# Covering an Aromatic Patch Beside a Charged Loop

How does one protein surface hold on to another that is greasy in one place and charged a few residues away? That is the problem at this site. Strands present nonpolar side chains, including an exposed phenylalanine, while the neighbouring loops offer small polar residues, free backbone groups and an arginine. A binder has to cover the first without leaving the second unanswered.

The target is a carboxypeptidase regulatory-like domain-containing protein from Pirellulaceae, and the sequence used may be a single domain of it. The binder is an antibody Fv, with heavy chain H: and light chain L:, each numbered sequentially from its first residue. Every structure here, and every gain, loss or absence of change, is a computed estimate; nothing was measured.

Target sequence: MLGCDSGPSLAQVTGTVTYQGKPLDKGTIVFEVSGTRSAFGTIENGQIVDVSTFKSGDGAPTGEARVAVNSYDDGGASVQQASPDGQNAPGGASRMVVGKSLIPAKYSNPATSDLQVTIQPGKNVVELDLAP

Starting binder: VH: EVQLVQSGAEVKKPGESLKISCKGSGYISTKAFMGWVRQMPGKGLEWMGIILLAIGFTRYSPSFQGQVTISADKSISTAYLQWSSLKASDTAMYYCARSDFPSGPMEFWGQGTLVTVSS VL: DIQMTQSPSSLSASVGDRVTITCRASQSVSNMLNWYQQKPGKAPKLLIYAASSLQSGVPSRFSGSGSGTDFTLTISSLQPEDFATYYCQQDSGYPYTFGQGTKVEVK

Here is the predicted structure of the unmutated complex.
Amino acid sequence: MLGCDSGPSLAQVTGTVTYQGKPLDKGTIVFEVSGTRSAFGTIENGQIVDVSTFKSGDGAPTGEARVAVNSYDDGGASVQQASPDGQNAPGGASRMVVGKSLIPAKYSNPATSDLQVTIQPGKNVVELDLAP
Amino acid sequence: EVQLVQSGAEVKKPGESLKISCKGSGYISTKAFMGWVRQMPGKGLEWMGIILLAIGFTRYSPSFQGQVTISADKSISTAYLQWSSLKASDTAMYYCARSDFPSGPMEFWGQGTLVTVSS
Amino acid sequence: DIQMTQSPSSLSASVGDRVTITCRASQSVSNMLNWYQQKPGKAPKLLIYAASSLQSGVPSRFSGSGSGTDFTLTISSLQPEDFATYYCQQDSGYPYTFGQGTKVEVK
């Protein structure tokens, strides 16, 4: 050990997420810096809020972050049960609500999103415009 | 009340595939992480990996990377643990556990799924 | 991987005893250390998170302390329901490794 007992360096992260130029109404954003715990934030009306790694609001680890974004429609209407391999219902339950992704699925995984940001000490403002 | 219900015990032969499940009751949370923990007979707890249900983000322990697949179906709040070819050494109790944000502390646990693999 | 080593591996105690279990990490995990209790045939139960924060519903006789590499779980006055196996776990970075466990048995 280098004699330090403090956790990884964290930095505040805020910003915006748009899809086809419009604010993304809701979703989850992930910031992944190699060798650290991932940070997670909420997207509300296009705004990135509450980015947290170990405690609510504590930010994200500094470094090069791969980013993922997920946004689903909650459905709201009844849906058909999926195939057995994709089980949509727990043990004989009635119809399940299945939300649709509001953005291309590639964004849901840091490895496929092609989204990357550099998180530096201090405050970071991240602006992401997602393509179809 | 959060409850995690795992699929039932399995008795399998080496080389067979298996997919076990862990379903959370109630709401779909954008912050729900589902983790998998192995406990071999008479042994301690081993962290296998996690998945964020909403977006499929996964991380595996190096000991399990390539040995199992963790996946999820967010529409039914269910995580899965899957083997393509079981070995006798896979005989163990497998727990799922849910961590709300932050993703570390495993606050809610399933009842466990006993997997027995013998020739 | 961060190795977590618990001491002792087992101990015998009587109701009313003060019980202390230690956990050492191979590198600093800051305060990112959790403690679990597991009774035979049951799933683990979270007791302590963030080294010293008591999980809701856990009796106040349980306490955790430490930071960095050295952590302690203390049961101030052992009760009959506390005979169990205890595990520490770091959640500072992946993989979130567990200690090997400490079995607390009836003396």

In the starting model, H:Phe33, H:Leu52, H:Phe57 and H:Phe101 gather on target Phe40. H:Arg59 pairs with target Glu32, H:Lys31 with target Asp50, and L:Asp91 with target Arg37. Each round changes one or two residues of the best design so far.

## Loop H2 and the two third loops

Begin in loop H2, where H:Phe57 lies against target Val30, Phe40 and Pro110. In loop L3, L:Ser92 only grazes target Arg37 and Phe54. Which direction does predicted binding move with H:phenylalanine 57 to glutamine and L:serine 92 to aspartate? Downward, and by a large margin, so the starting design stands. The model gives no trustworthy placement for either new side chain. Polar glutamine is probably a poor match for that nonpolar trio, though the pair of substitutions cannot be separated.

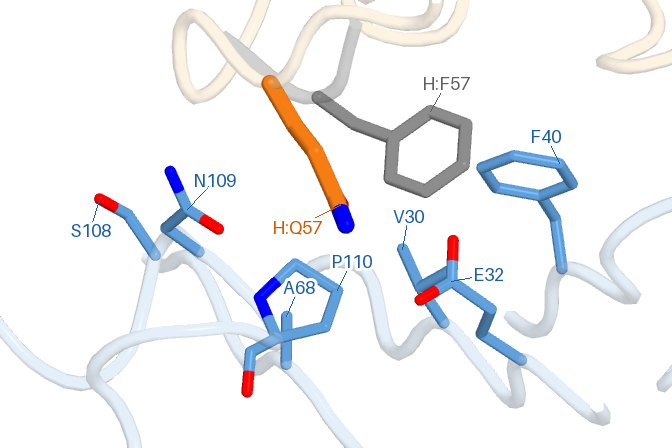
H:phenylalanine 57 to glutamine, laid onto the earlier design's pose, with the old side chain gray, the new one orange and target residues Val30, Glu32, Phe40 and Pro110 among those in blue. Throughout, dashed lines are the polar contacts of just the one model drawn; the text goes by what most predictions agree on, which may be fewer bonds.

Now loop H3, where H:Phe101 rests on target Phe40, Ser52 and Thr53, and L:Gly93 in L3, which has no steady contact. For the variant with H:phenylalanine 101 to histidine and L:glycine 93 to tyrosine, what is the direction of any predicted change? Upward: binding improves greatly, and this becomes the best design so far. H:His101 keeps Phe40 and Thr53, and its side chain hydrogen-bonds to the backbone of Ser52. L:Tyr93 covers target Gly35 and Thr36. The pose also shifts, bringing the backbone of H:Pro102 into a hydrogen bond with Arg37. A likely reason is that both new side chains combine an aromatic ring with a polar group, but the two arrive together and share the credit.

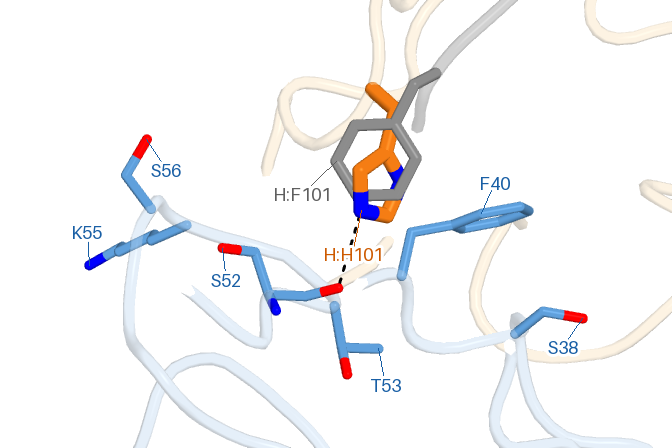
H:phenylalanine 101 to histidine, with target residues Phe40, Ser52, Thr53 and Lys55 among those drawn.

What about positions that touch nothing? H:Gly56 in H2 and L:Asn31 in L1 have no steady target contact. Does the binder bind the target better, by prediction, with H:glycine 56 to arginine and L:asparagine 31 to aspartate? No, much worse, and the best design so far is kept. H:Arg56 merely brushes target Val98, and L:Asp31 reaches nothing. The pose moves, and H:His101 loses Phe40, Ser52 and Thr53. Swapping glycine for a long, charged side chain may disturb the fit, though the paired change leaves that open.

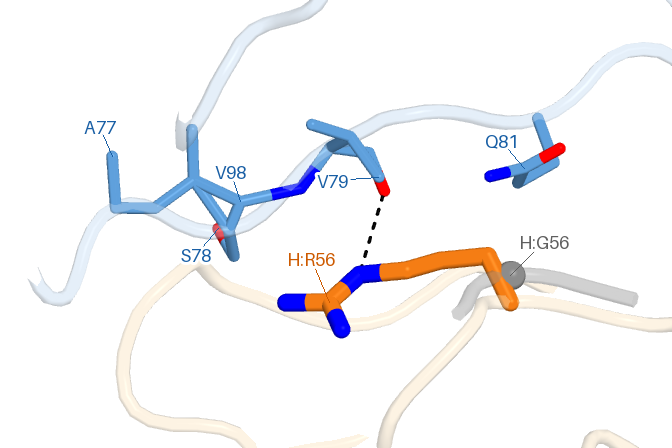
H:glycine 56 to arginine, with target residues Ala77, Ser78, Val79, Gln81 and Val98 drawn.

## The H2 edge and target Arg37

Further along H2, H:Ile55 packs against target Thr28 and Asn70. L:Tyr94 in L3 shares a backbone hydrogen bond with target Gly35, lies on Thr36 and Arg37, and hydrogen-bonds to Ser38 through its side chain. So if I introduce H:isoleucine 55 to serine and L:tyrosine 94 to phenylalanine, does predicted binding go down? Yes, it drops a long way, and neither change is carried forward. No reliable pose remains to inspect. Each substitution plausibly costs something, since serine has little nonpolar surface and phenylalanine has no hydroxyl, but their shares are unknown.

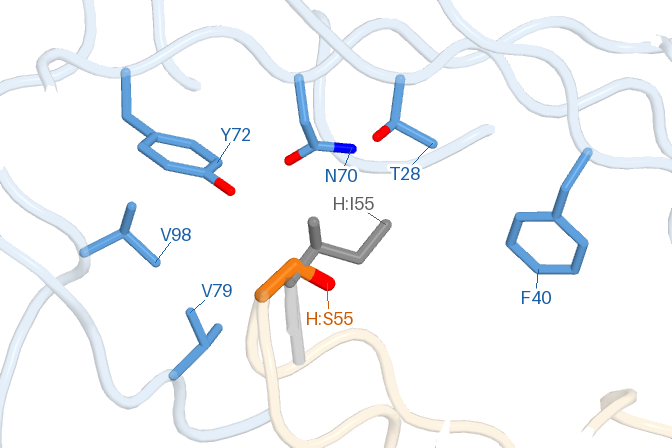
H:isoleucine 55 to serine, laid onto the earlier design's pose, with target residues Thr28, Phe40, Asn70 and Val98 among those drawn.

Here is a cleaner test, with one substitution. L:Asp91 in L3 meets target Arg37 twice, through a backbone hydrogen bond and a side-chain salt bridge. Which direction does predicted binding move with L:aspartate 91 to asparagine? Sharply downward, so the aspartate stays. The new side chain has no dependable placement. Asparagine is close to aspartate in size but carries no negative charge, so the lost salt bridge is the natural suspect.

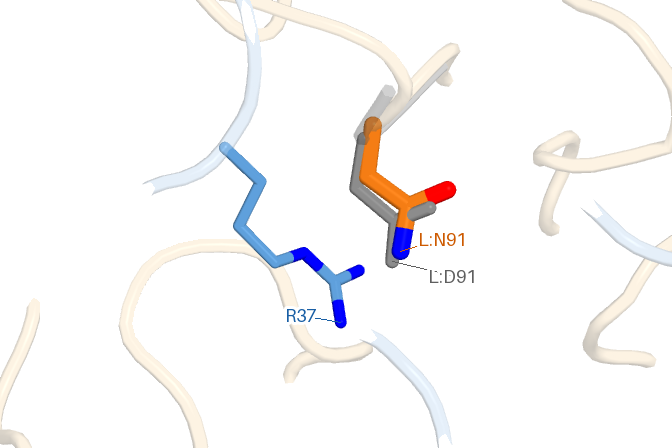
L:aspartate 91 to asparagine, laid onto the earlier design's pose, with target residue Arg37 drawn.

Return to H:Ile55 on Thr28 and Asn70, and add H:Pro102 in H3, whose backbone hydrogen-bonds to Arg37 while its ring rests on target Ser52, Phe54 and Lys55. For the variant with H:isoleucine 55 to valine and H:proline 102 to isoleucine, which way is binding expected to go? Downward: it deteriorates badly, and the best design so far is unchanged. Again there is no pose worth reading. Valine is a little smaller than isoleucine, and isoleucine lacks proline's rigid ring; either could matter, and this round cannot say which.

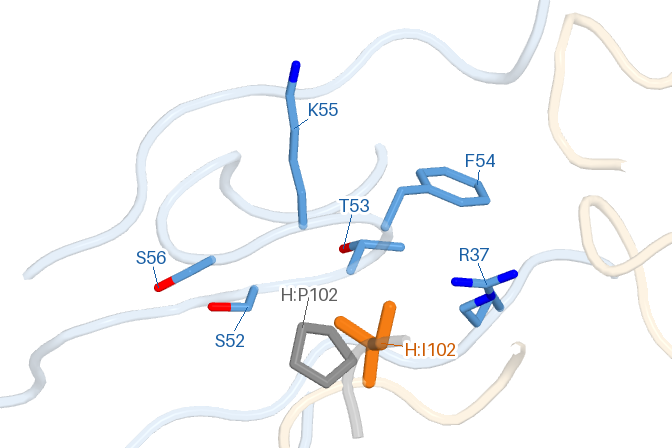
H:proline 102 to isoleucine, with target residues Arg37, Ser52, Phe54 and Lys55 among those drawn.

Next door in H2 sits H:Leu53, with no steady target contact. Does the binder bind better, in the model's estimate, with H:leucine 53 to isoleucine alone? No, far worse, and leucine is retained. The new residue cannot be placed with any certainty. Contacts don't explain this result: the old side chain made none to lose, and the two residues are equally nonpolar. An effect on the loop's own shape is possible, but that is a guess.

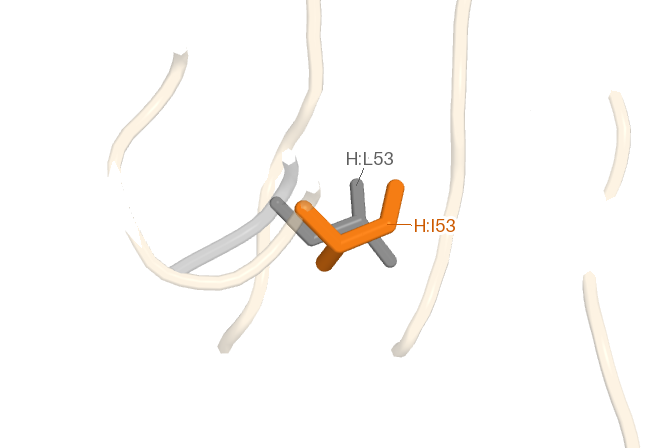
H:leucine 53 to isoleucine, with no target residue close enough to be drawn.

Back to H:Phe57, which in the current pose covers target Val30, Ser38, Phe40 and Pro110. So if I introduce H:phenylalanine 57 to tyrosine, does predicted binding go down? No, it goes up, plainly, and tyrosine joins the best design so far. H:Tyr57 keeps all four contacts and adds hydrogen bonds to target Glu32 and Ser38. The aromatic ring is retained, and the added hydroxyl probably supplies the gain.

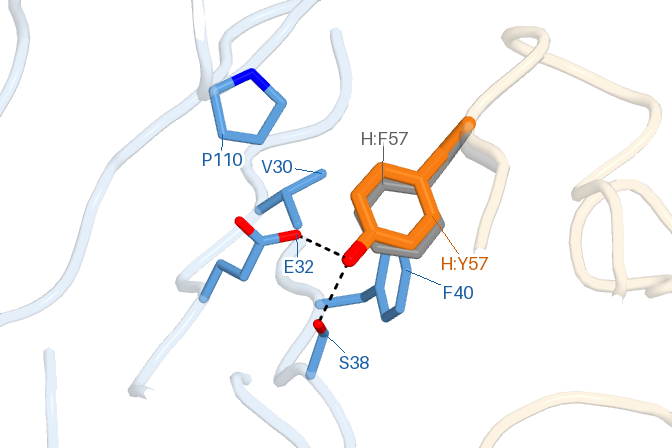
H:phenylalanine 57 to tyrosine, the old binder laid onto the new pose, with target residues Val30, Glu32, Ser38, Phe40 and Pro110 drawn.

## Loops H1 and H3

Loop H1 now enters. H:Tyr27 has no steady contact, while H:His101 in H3 lies on Phe40, Ser52 and Thr53 and hydrogen-bonds to the Ser52 backbone. Which direction does predicted binding move with H:tyrosine 27 to serine and H:histidine 101 to valine? Downward, clearly, so both original residues remain. The pose shifts, and neither new residue makes a steady contact. Valine has no aromatic ring and no side-chain hydrogen bond to offer, which may explain much of the loss.

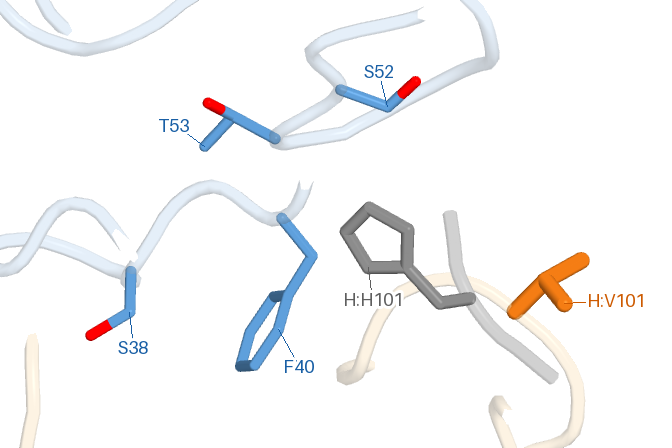
H:histidine 101 to valine, with target residues Ser38, Phe40, Ser52 and Thr53 drawn.

Is a salt bridge always worth keeping? H:Lys31 in H1 pairs with target Asp50, and L:Ser92 shares a backbone hydrogen bond with Arg37. For the variant with H:lysine 31 to phenylalanine and L:serine 92 to alanine, indicate the expected direction. Upward: binding improves plainly, and both substitutions are carried forward. The Asp50 salt bridge goes, but H:Phe31 packs on target Thr28 and Phe40. L:Ala92 keeps its backbone bond and adds contact with Phe54. As the pose shifts, H:Tyr27 settles on target Ala89 and Arg95 and hydrogen-bonds to the backbone of Ser94. Extra nonpolar contact seems to outweigh the lost charge pair, with credit shared between the two changes.

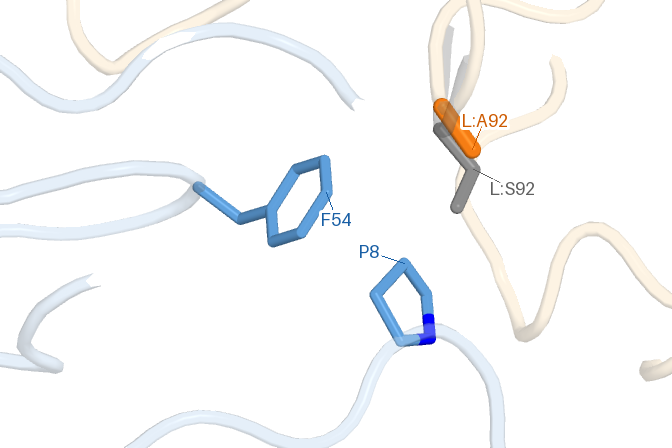
L:serine 92 to alanine, with target residues Pro8 and Phe54 drawn.

H:Leu53 now grazes target Met96, and H:Gly104 in H3 grazes Arg37. Does the binder bind the target better, by prediction, with H:leucine 53 to isoleucine and H:glycine 104 to glutamate? No, it does worse, and the best design so far holds. H:Ile53 loses its light touch, and H:Glu104 still only skims Arg37, with no salt bridge. H:Tyr27 gives up Ala89, Ser94 and Arg95, a loss that may outweigh new contacts from H:Pro102 and H:Ser103.

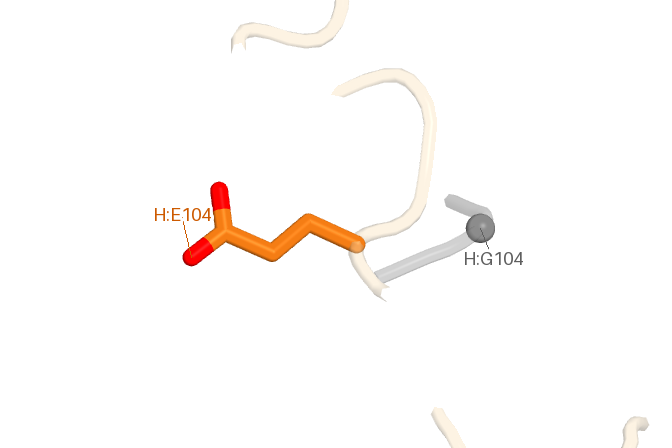
H:glycine 104 to glutamate, the old binder laid onto the new pose, with no target residue close enough to be drawn.

Consider charge at two light contacts: H:Ser103 in H3, near target Arg37, and L:Ser30 in L1, near target Asp5 and Gly7. So if I introduce H:serine 103 to arginine and L:serine 30 to aspartate, does predicted binding go down? Yes, it falls steeply, and both serines stay. The model cannot settle on a pose. Each substitution brings a charge towards a target residue of the same sign, so repulsion is a reasonable inference.

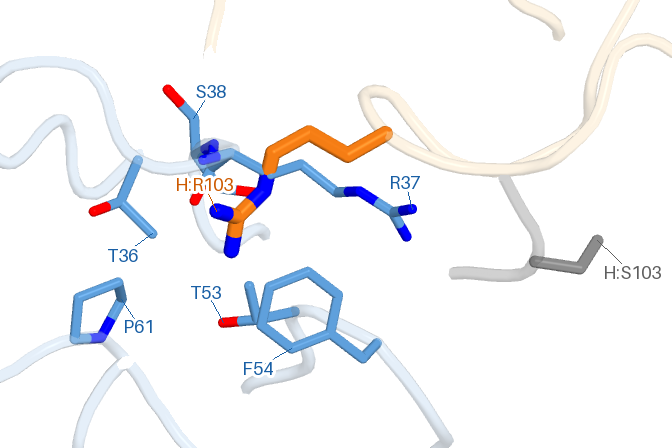
H:serine 103 to arginine, laid onto the earlier design's pose, with target residues Arg37, Ser38, Thr53 and Phe54 among those drawn.

H:His101 now touches Phe40 and Thr53 and keeps its bond to the Ser52 backbone. Which direction does predicted binding move with H:histidine 101 to arginine alone? Downward, and heavily, so histidine remains. H:Arg101 has no steady contact, the pose shifts, and H:Tyr27 again loses its partners. Arginine, like the valine tried earlier, lacks the aromatic ring that rests on Phe40.

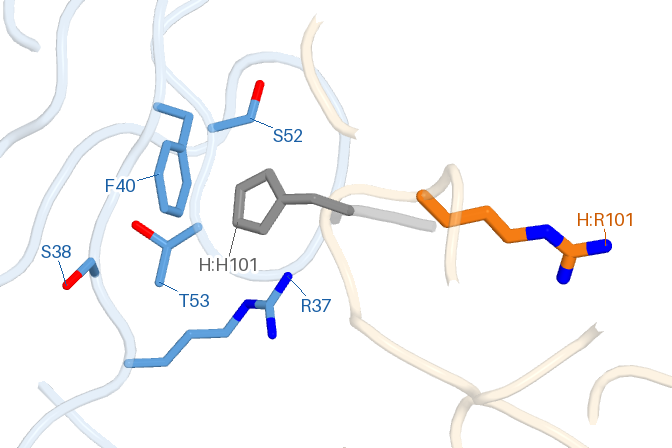
H:histidine 101 to arginine, with target residues Arg37, Ser38, Phe40, Ser52 and Thr53 drawn.

## The loop edges revisited

H:Ile55 still sits on Thr28 and Asn70, and H:Pro102 still bonds to Arg37 through its backbone while covering Ser52, Phe54 and Lys55. For the variant with H:isoleucine 55 to leucine and H:proline 102 to asparagine, where should binding go? Downward: the predicted loss is large, and neither is adopted. H:Leu55 keeps Asn70 but drops Thr28. H:Asn102 merely skims Arg37, Thr53 and Phe54, and H:Tyr27's contacts vanish. Polar asparagine probably suits Phe54 less well than proline does, though H:Leu55 may contribute.

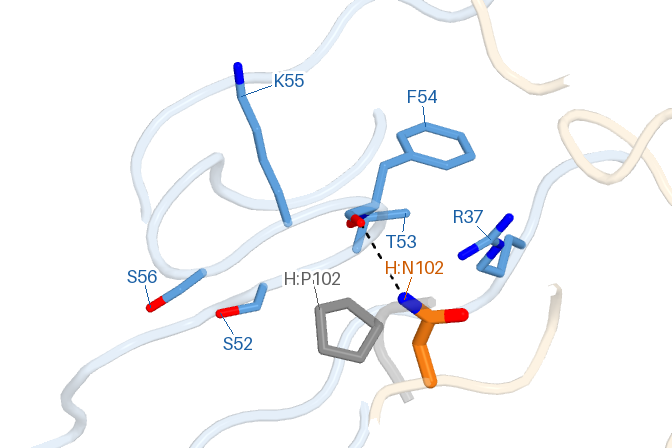
H:proline 102 to asparagine, with target residues Arg37, Ser52, Phe54 and Lys55 among those drawn.

In H1, H:Thr30 shares a backbone hydrogen bond with target Ser94, and its side chain bonds to the backbone of Arg95. L:Ser30 again lies lightly by Asp5 and Gly7. Does the binder bind better, as modelled, with H:threonine 30 to phenylalanine and L:serine 30 to aspartate? No, much worse, and the best design so far survives. No dependable pose emerges. Phenylalanine's side chain cannot hydrogen-bond as threonine's does, a likely cost, but the aspartate came along too.

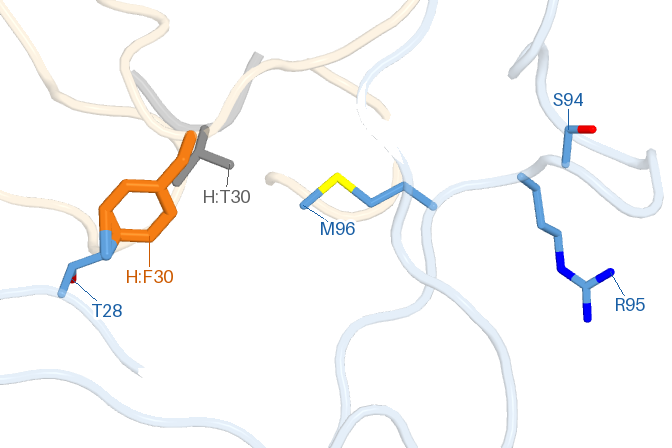
H:threonine 30 to phenylalanine, with target residues Thr28, Ser94, Arg95 and Met96 drawn.

H:Leu53 grazes Met96, and H:Pro102 holds Arg37, Ser52, Phe54 and Lys55 as before. So if I introduce H:leucine 53 to isoleucine and H:proline 102 to leucine, does predicted binding go down? Yes, it drops, by a plain margin, and both are set aside. H:Leu102 reproduces every listed contact of the proline, so the trouble may lie elsewhere: H:Ile53 loses Met96, and H:Tyr27 loses Ala89, Ser94 and Arg95.

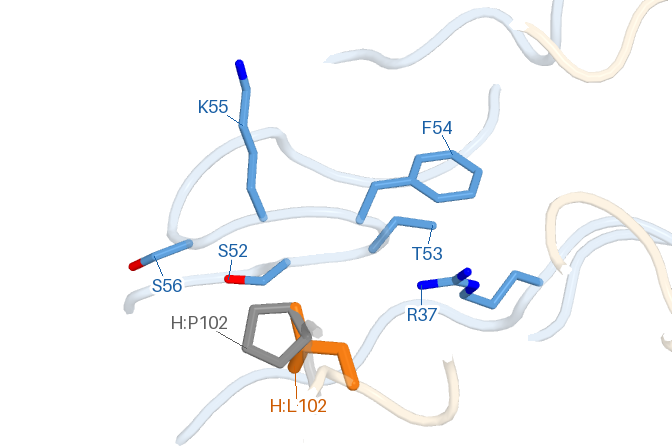
H:proline 102 to leucine, with target residues Arg37, Ser52, Phe54 and Lys55 among those drawn.

## What this target wants from a binder

The overall best is therefore the design carrying H:Phe31, H:Tyr57, H:His101, L:Ala92 and L:Tyr93, predicted to bind far better than the start.

Best design: VH: EVQLVQSGAEVKKPGESLKISCKGSGYISTFAFMGWVRQMPGKGLEWMGIILLAIGYTRYSPSFQGQVTISADKSISTAYLQWSSLKASDTAMYYCARSDHPSGPMEFWGQGTLVTVSS VL: DIQMTQSPSSLSASVGDRVTITCRASQSVSNMLNWYQQKPGKAPKLLIYAASSLQSGVPSRFSGSGSGTDFTLTISSLQPEDFATYYCQQDAYYPYTFGQGTKVEVK

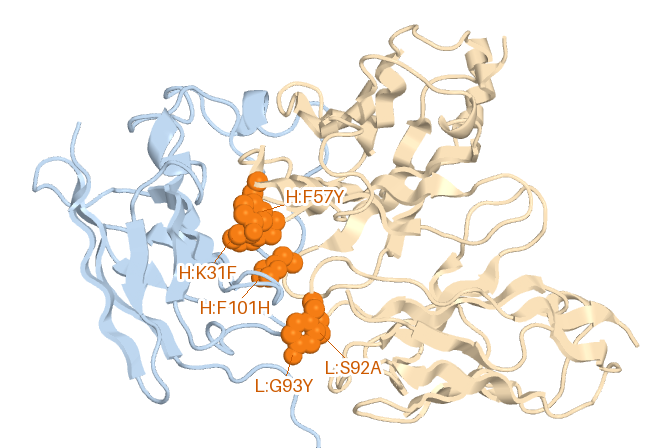
The whole final complex, target pale blue and binder pale orange, with the side chains that differ from the start as orange spheres.

What do the predictions favor? Around target Phe40, they favor aromatic side chains that also bring a polar group. Tyrosine at H:57 is the clearest case, since it was tested alone; histidine at H:101 arrived with a partner, but replacing it with arginine alone was costly. H:Phe31, H:Phe33 and H:Leu52 complete this nonpolar cover, while H:Arg59 answers Glu32.

At Arg37, they favor a negative charge at L:91, where even asparagine fails alone. Proline at H:102 and tyrosine at L:94 look worth keeping, though their replacements were only tried in pairs. Along the H1 and H2 edge, they favor isoleucine at H:55, threonine at H:30 and leucine at H:53, the last for reasons the contacts don't reveal. H:Tyr27 deserves protection too: its contacts disappear in several weaker variants.

What should be avoided? Polar or non-aromatic replacements facing Phe40, loss of the charge at L:91 and, more tentatively, arginine at H:56 or H:103 and aspartate at L:30.